# Substitutions in a minibinder against a putative Se/S carrier-like protein

The target is a putative Se/S carrier protein-like domain-containing protein from Oscillospiraceae, possibly a single domain of it.

Target sequence: MNDAYLMISFENTHSAIQTERLLEPHFKVATMPTLRTVTQSCGISLRLAAEDYELARKMVAESGLSPEMYAIYLVDSNKNVLELSK

Starting binder sequence: MSEEEREELIEELGEILLRLIEQFKKDYPGEDSEGDYSYSPSSIISFLDFIYERIAVDGKYPPAEELWDYILEKMSPEFKEIWKEFMEVVKKIR

Computed backbone of the complex, before any changes:
């Protein structure tokens, strides 16, 4: 079985930083360069464990960050991405 | 450390960052297939700028240990030597 993870991409660096601060107390959060297959991004993304999806998406949705400013992906071990619901 | 000492270290870090970006562009002069296909050159450069800004503003080295170590493994020896210089300065700022 391949290890999958979440990548949250952002339209700007400010949103990435604010979301990192929001999620950091609750999850293991790392910053990463945005994967090449995601073309609408500032180049900075957050990585979380795949199992954190439901709670993390809820927290970001409730944070007031505009839905247009971010997207959530499931990334497989071959770095294929599947966009998930916000 | 004094604020003046911190500012000098951050200035030094910024100069090394420019060398890192220059070396990266030399190693990967376009959308080159021999580089890391997973990340565009612009994303790597943005991430390097991001690392510098987080250190300069927040005093934090932000990257994921495993992910960034994997990316660094694929960099040229020349880039890696400059990265060592960068990290030596980061250690002094902490």
């Amino acid at each position: 079985m391949n290890d999958a993870y979440l990548m949250i991409s952002f339209e700007n660096t400010h949103s990435a930083i604010q979301t990192e601060r929001l999620l950091e107390p609750h999850f293991k959060v790392a910053t990463m360069p945005t994967l090449r297959t995601v073309t609408q991004s500032c180049g900075i993304s957050l990585r979380l464990a795949a199992e954190d999806y439901e709670l993390a998406r809820k927290m970001v949705a409730e944070s007031g960050l505009s839905p247009e400013m971010y997207a959530i992906y499931l990334v497989d071990s071959n770095k294929n991405v599947l966009e998930l619901s916000k | 450390m004094s604020e003046e000492e911190r500012e000098e270290l951050i200035e030094e870090l910024g100069e090394i960052l420019l060398r890192l970006i220059e070396q990266f562009k030399k190693d990967y002069p376009g959308e080159d297939s021999e580089g890391d296909y997973s990340y565009s050159p612009s994303s790597i450069i943005s991430f390097l700028d991001f690392i510098y800004e987080r250190i300069a503003v927040d005093g934090k080295y932000p990257p994921a240990e495993e992910l960034w170590d994997y990316i660094l493994e694929k960099m040229s020896p020349e880039f890696k030597e400059i990265w060592k210089e960068f990290m030596e300065v980061v250690k002094k700022i902490r």

Every structure and binding outcome here was computed, and nothing was measured.

## Step 1: Y37F

Binder loop residue Y37 hydrogen-bonded through its backbone to target R36. The Y37F variant's predicted affinity for the target was about the same. F37 kept the bond, which does not require the tyrosine hydroxyl. The starting design remained the template, the best design so far.

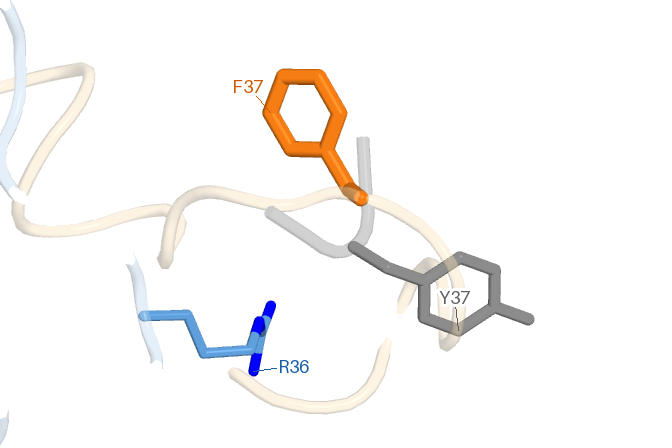
Y37F beside target R36, with the old side chain in gray, the new one in orange and target residues in blue. In every panel, a dashed line is a polar contact in that particular model; the discussion ignores those that don't recur across predictions.

## Step 2: Y37S+S38Q+Y39D

In this binder loop, Y37, S38 and Y39 all made backbone hydrogen bonds with target R36. S38 also touched and hydrogen-bonded to target K79, while Y39 lay against target P33, T34 and L35. According to the model, Y37S+S38Q+Y39D likely diminished binding greatly. No reliable pose emerged. Replacing the Y39 ring with a charge beside nonpolar residues is a plausible cause, but none of the substitutions was isolated.

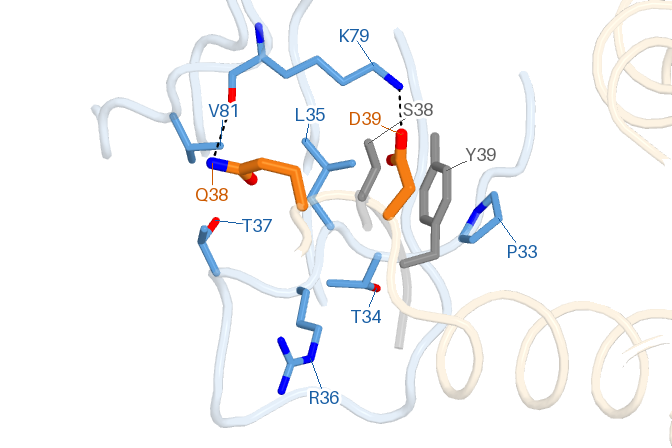
Y39D and S38Q with target P33 to T37, K79 and V81.

## Step 3: F47Q

F47, on the binder's second helix, rested against target T31, M32, P33 and I44. F47Q compromised predicted affinity for the target. The variant could not be placed with confidence, probably because a polar amide is a poor replacement for a phenyl ring on this largely hydrophobic patch.

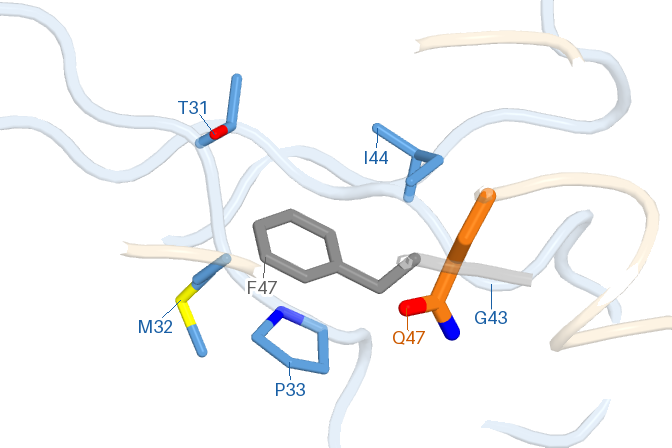
F47Q with target T31, M32, P33, G43 and I44.

## Step 4: S43A

S43, on the same helix, only grazed target P33, T34 and G43. For S43A, the computed call was better. A43 made the same light contacts, so the gain had no obvious source there, although alanine favors helices and has no hydroxyl to shed water from. This variant became the template.

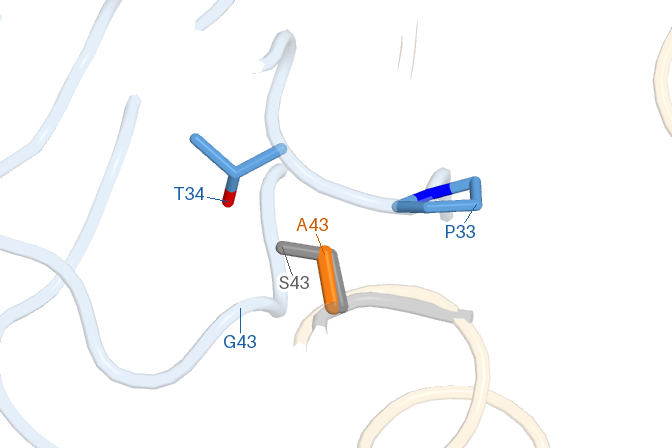
S43A near target P33, T34 and G43.

## Step 5: I44L+K60E+L67N

Binder I44, in the second helix, contacted target P33. Loop residue K60 formed a salt bridge with target E24, and L67, in the third helix, leaned on target M32. With I44L+K60E+L67N, the binder's modelled hold on the target loosened sharply. No dependable pose was found. Charge repulsion at E24 and a polar group beside M32 could each have contributed, as could the reshaped side chain at binder position 44.

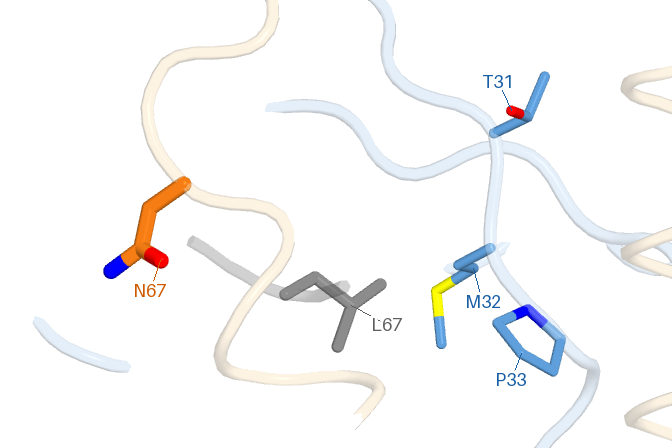
L67N near target T31, M32 and P33, with the variant laid onto the earlier design's pose.

## Step 6: E31Q

Binder loop residue E31 made only marginal contact with target R36. E31Q was predicted to make the binder bind worse. Q31 had no persistent target contact, and binder S46 lost its hydrogen bond to the backbone of target C42. The negative charge may have helped attract R36 from a distance.

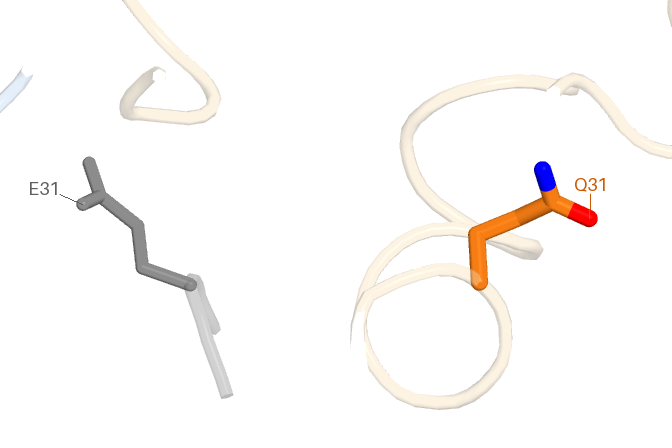
E31Q, with the old binder laid onto the new pose and no target residue near enough to draw.

## Step 7: Y37F

This substitution was now tried on the S43A template, where Y37 still made its backbone hydrogen bond to target R36. The Y37F variant's predicted affinity decreased steeply. F37 merely brushed R36. The contacts do not explain why the bond survived in step 1 but not here, and the contrast suggests that the effect depends on the surrounding sequence.

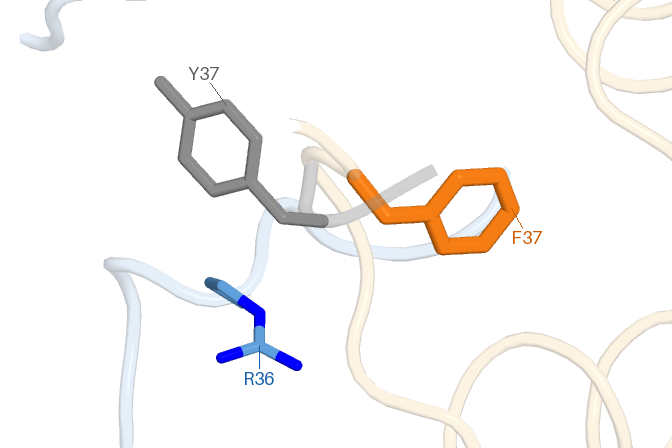
Y37F beside target R36.

## Step 8: Y37K+S40D+D58W

In the binder loop, Y37 was hydrogen-bonded to target R36 and S40 hardly reached it. D58, on the second helix, formed a salt bridge with target R21. The model indicated that Y37K+S40D+D58W likely weakened binding severely.

Yet K37 kept the backbone bond, D40 paired with R36, and W58 lay against target I17 and R21, making a backbone hydrogen bond to the latter. Binder R54 also ceased to sit near the like-charged R21. Losing the D58 salt bridge or placing lysine near R36 may have outweighed these gains, but the effects could not be separated.

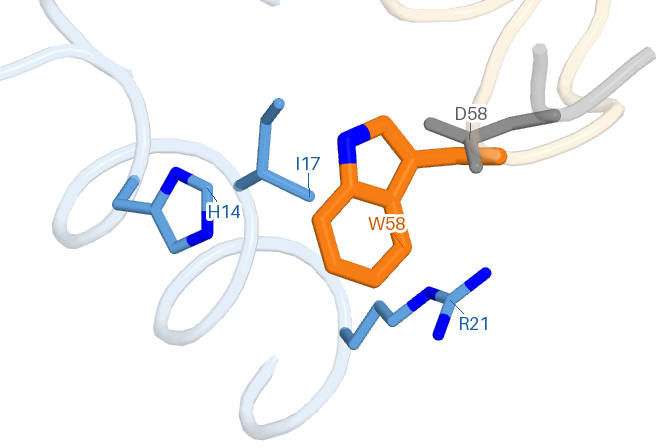
D58W with target H14, I17 and R21.

## Step 9: P62R

Binder loop residue P62 had no steady target contact in this template. P62R reduced predicted affinity for the target. R62 nevertheless formed a salt bridge with target E24, and both it and binder A64 made backbone hydrogen bonds with the target strand at T31. Meanwhile, binder S46 lost its bond to target C42, as in step 6. The gain at one site may have come at the expense of fit at another.

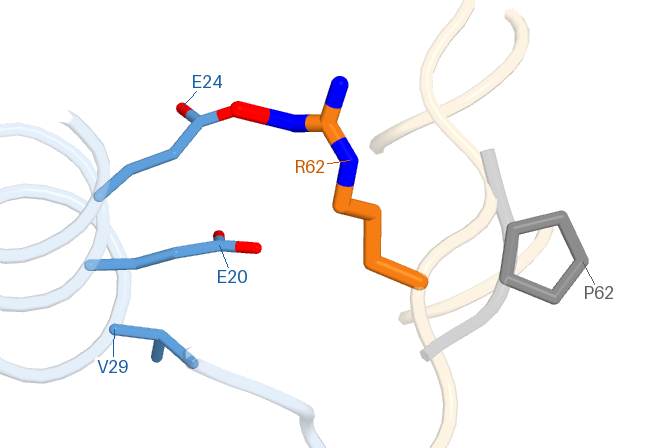
P62R near target E20, E24 and V29, with the old binder laid onto the new pose.

## Step 10: P41F

P41, at the start of the binder's second helix, lightly touched target R36. For P41F, the computed call was much worse. The model found no convincing pose. So slight a contact hardly explains this; proline may have been needed to start the helix and orient the preceding loop.

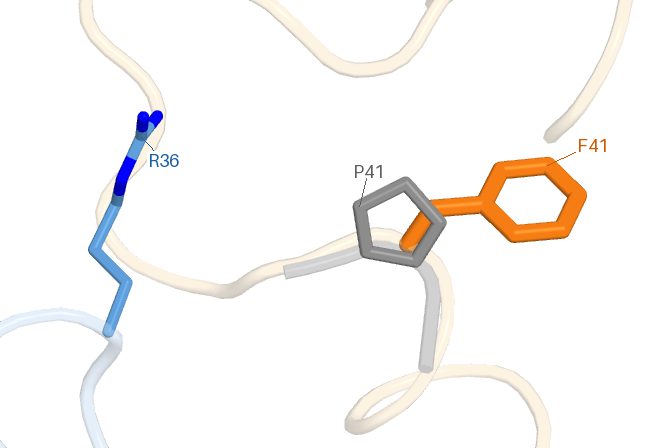
P41F beside target R36.

## Step 11: R54K

R54, on the binder's second helix, lay against target I17 and formed a salt bridge with target E20, despite the nearby positive charge of target R21. With R54K, the predicted hold loosened greatly. The binding pose became uncertain. Since lysine retained the charge, arginine's reach and broad, flat guanidinium group probably mattered.

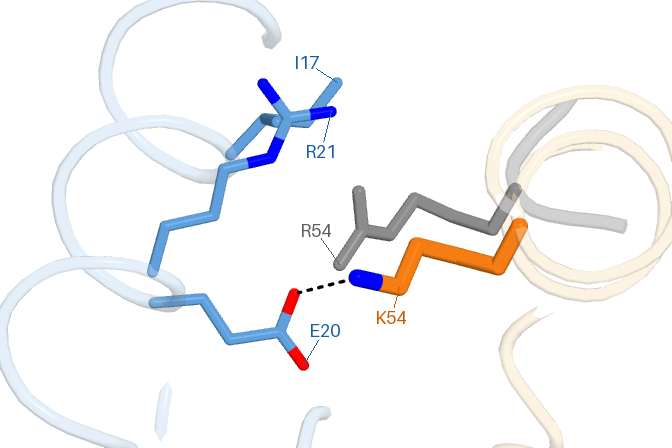
R54K with target I17, E20 and R21.

## Step 12: R54L

The same binder arginine, spanning target I17 and E20, was next replaced by leucine. R54L was predicted to make the design bind far worse. Again no pose was trustworthy. Leucine might suit I17 but cannot pair with E20, so this step and step 11 together suggest that neither hydrophobicity nor charge alone was enough.

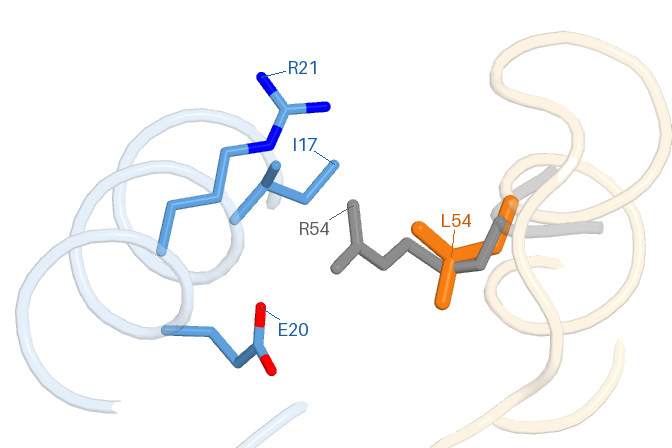
R54L with target I17, E20 and R21.

## Step 13: Y37F+S38P+P62R

Binder loop residues Y37 and S38 made backbone bonds with target R36, S38 also engaged target K79, and P62 had no consistent partner. The Y37F+S38P+P62R variant's predicted affinity increased.

F37 only skimmed R36. P38 kept its backbone bond and nestled against target L35 and K79, giving up the hydrogen bond to K79. R62 lay against target E24 and paired with its charge, while R62 and binder A64 bonded to the backbone of target T31. Proline may have stiffened the loop in a useful shape. However, S38P was never tried alone, and the other two substitutions had each scored worse on this template, so the credit belonged to the combination. It became the new template.

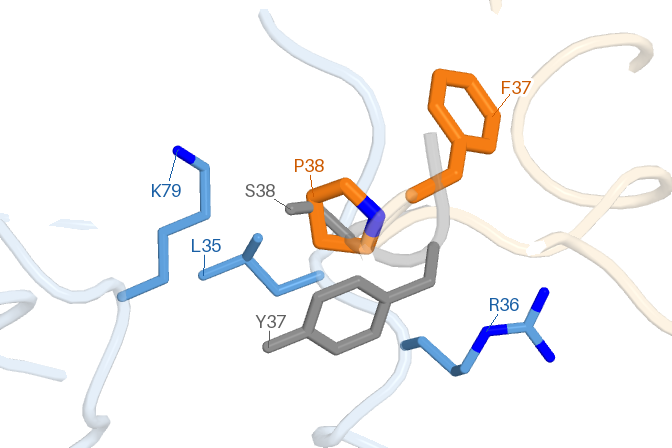
S38P and Y37F with target L35, R36 and K79.

## Step 14: L67I

L67, on the binder's third helix, rested on target M32. By the model's account, L67I likely enhanced binding greatly. I67 reached target Y5 as well as M32. Nearby, binder A64 settled against target R47, and binder E66 formed a salt bridge with it. Moving the side chain's branch point apparently let this region seat better against the target's strands. L67I was carried forward into the template.

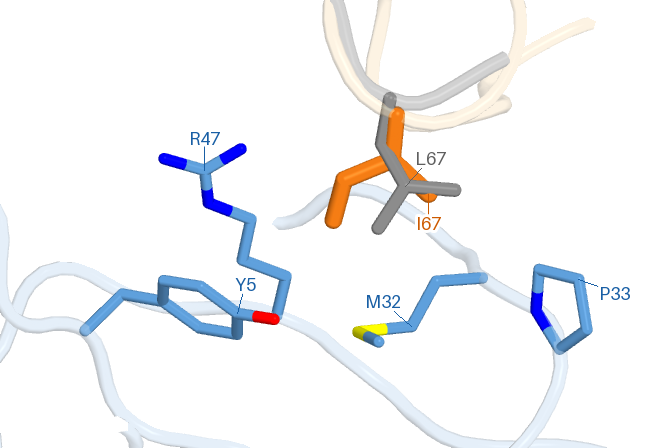
L67I with target Y5, M32, P33 and R47.

## Step 15: F50L

F50, on the binder's second helix, contacted target helix residues T13 and I17 and strand residues T31 and I44. F50L severely compromised predicted affinity. L50 retained only the strand contacts. Binder R54 also lost touch with target I17, and binder D58 lost its salt bridge to target R21. Leucine was probably too small to span both surfaces.

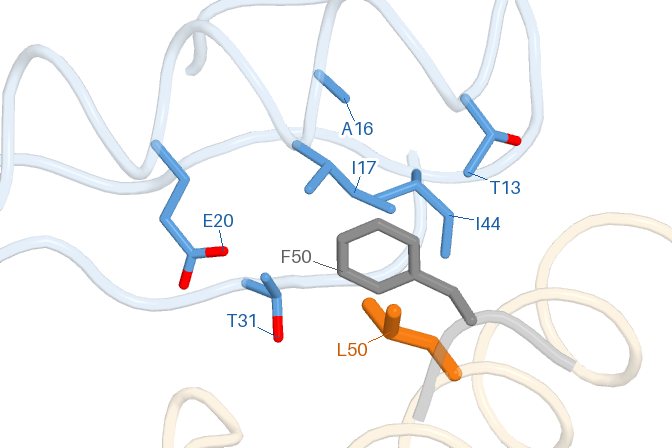
F50L with target T13, A16, I17, E20, T31 and I44.

## Step 16: P63I

Binder loop residue P63 made glancing contact with target A30 and T31. For P63I, the computed call was far worse. I63 touched them just as lightly. Binder S46, F50 and R62 gained contacts with target G43, A16 and A30, respectively, while binder F47 lost target I44. Proline may have braced the loop between R62 and A64, though the contacts gave no clear explanation.

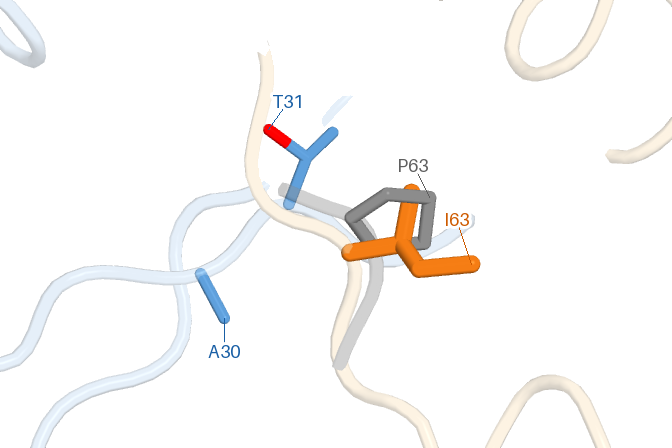
P63I near target A30 and T31.

## Step 17: P38E

Binder P38 sat against target L35 and K79 and shared a backbone bond with target R36. With P38E, the modelled hold loosened drastically. E38 kept these contacts and added a salt bridge to K79, and binder S46 gained contact with target G43 and I44. However, binder Y39 lost target T34, and binder D58 and K60 lost their salt bridges to target R21 and E24. A more flexible loop may have let the whole binder shift. The template was retained.

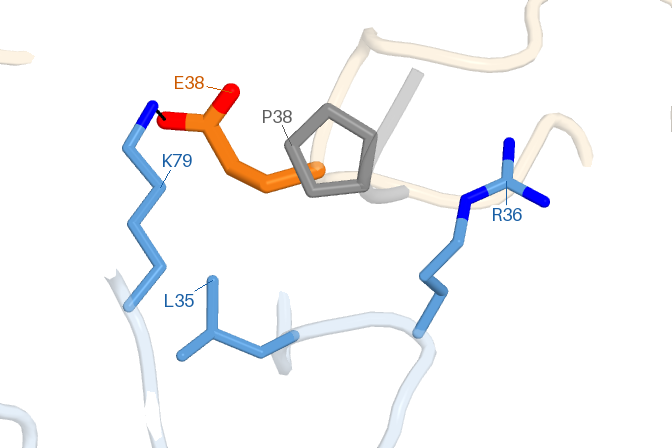
P38E with target L35, R36 and K79.

## What the predictions favor

The best design was that of step 14, carrying Y37F+S38P+S43A+P62R+L67I. It had a confidently modelled interface and was predicted to bind far better than the starting binder.

Final binder sequence: MSEEEREELIEELGEILLRLIEQFKKDYPGEDSEGDFPYSPSAIISFLDFIYERIAVDGKYRPAEEIWDYILEKMSPEFKEIWKEFMEVVKKIR

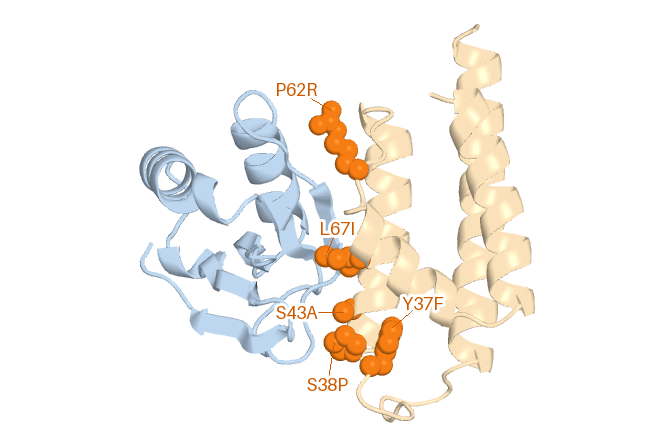
The whole final complex, with the target in pale blue, the binder in pale orange and side chains that differ from the start as orange spheres.

The predictions favor a hydrophobic center, with phenylalanine at binder position 47 over target T31, M32, P33 and I44, and another at position 50 reaching across to target T13 and I17. Binder Y39, I44 and I71 surround target P33. Isoleucine is preferred to leucine at binder position 67, against target Y5 and M32, and alanine to serine at position 43.

Around this center, the modelled interface uses complementary charges: binder R54 with target E20, D58 with target R21, K60 and R62 with target E24, and E66 with target R47. Position 54 appears to need arginine specifically. Backbone hydrogen bonds join binder residues 37 to 39 to target R36, and residues 62 and 64 to target T31, while binder S46 bonds to target C42. F37, P38 and R62 are supported as a set.

The predictions argue against making the central aromatics smaller or polar, neutralizing binder E31, or replacing the binder's prolines at 38, 41 and 63, even where they touch little. They also discourage judging a substitution by a new salt bridge alone, since several variants gained one and still had lower predicted affinity.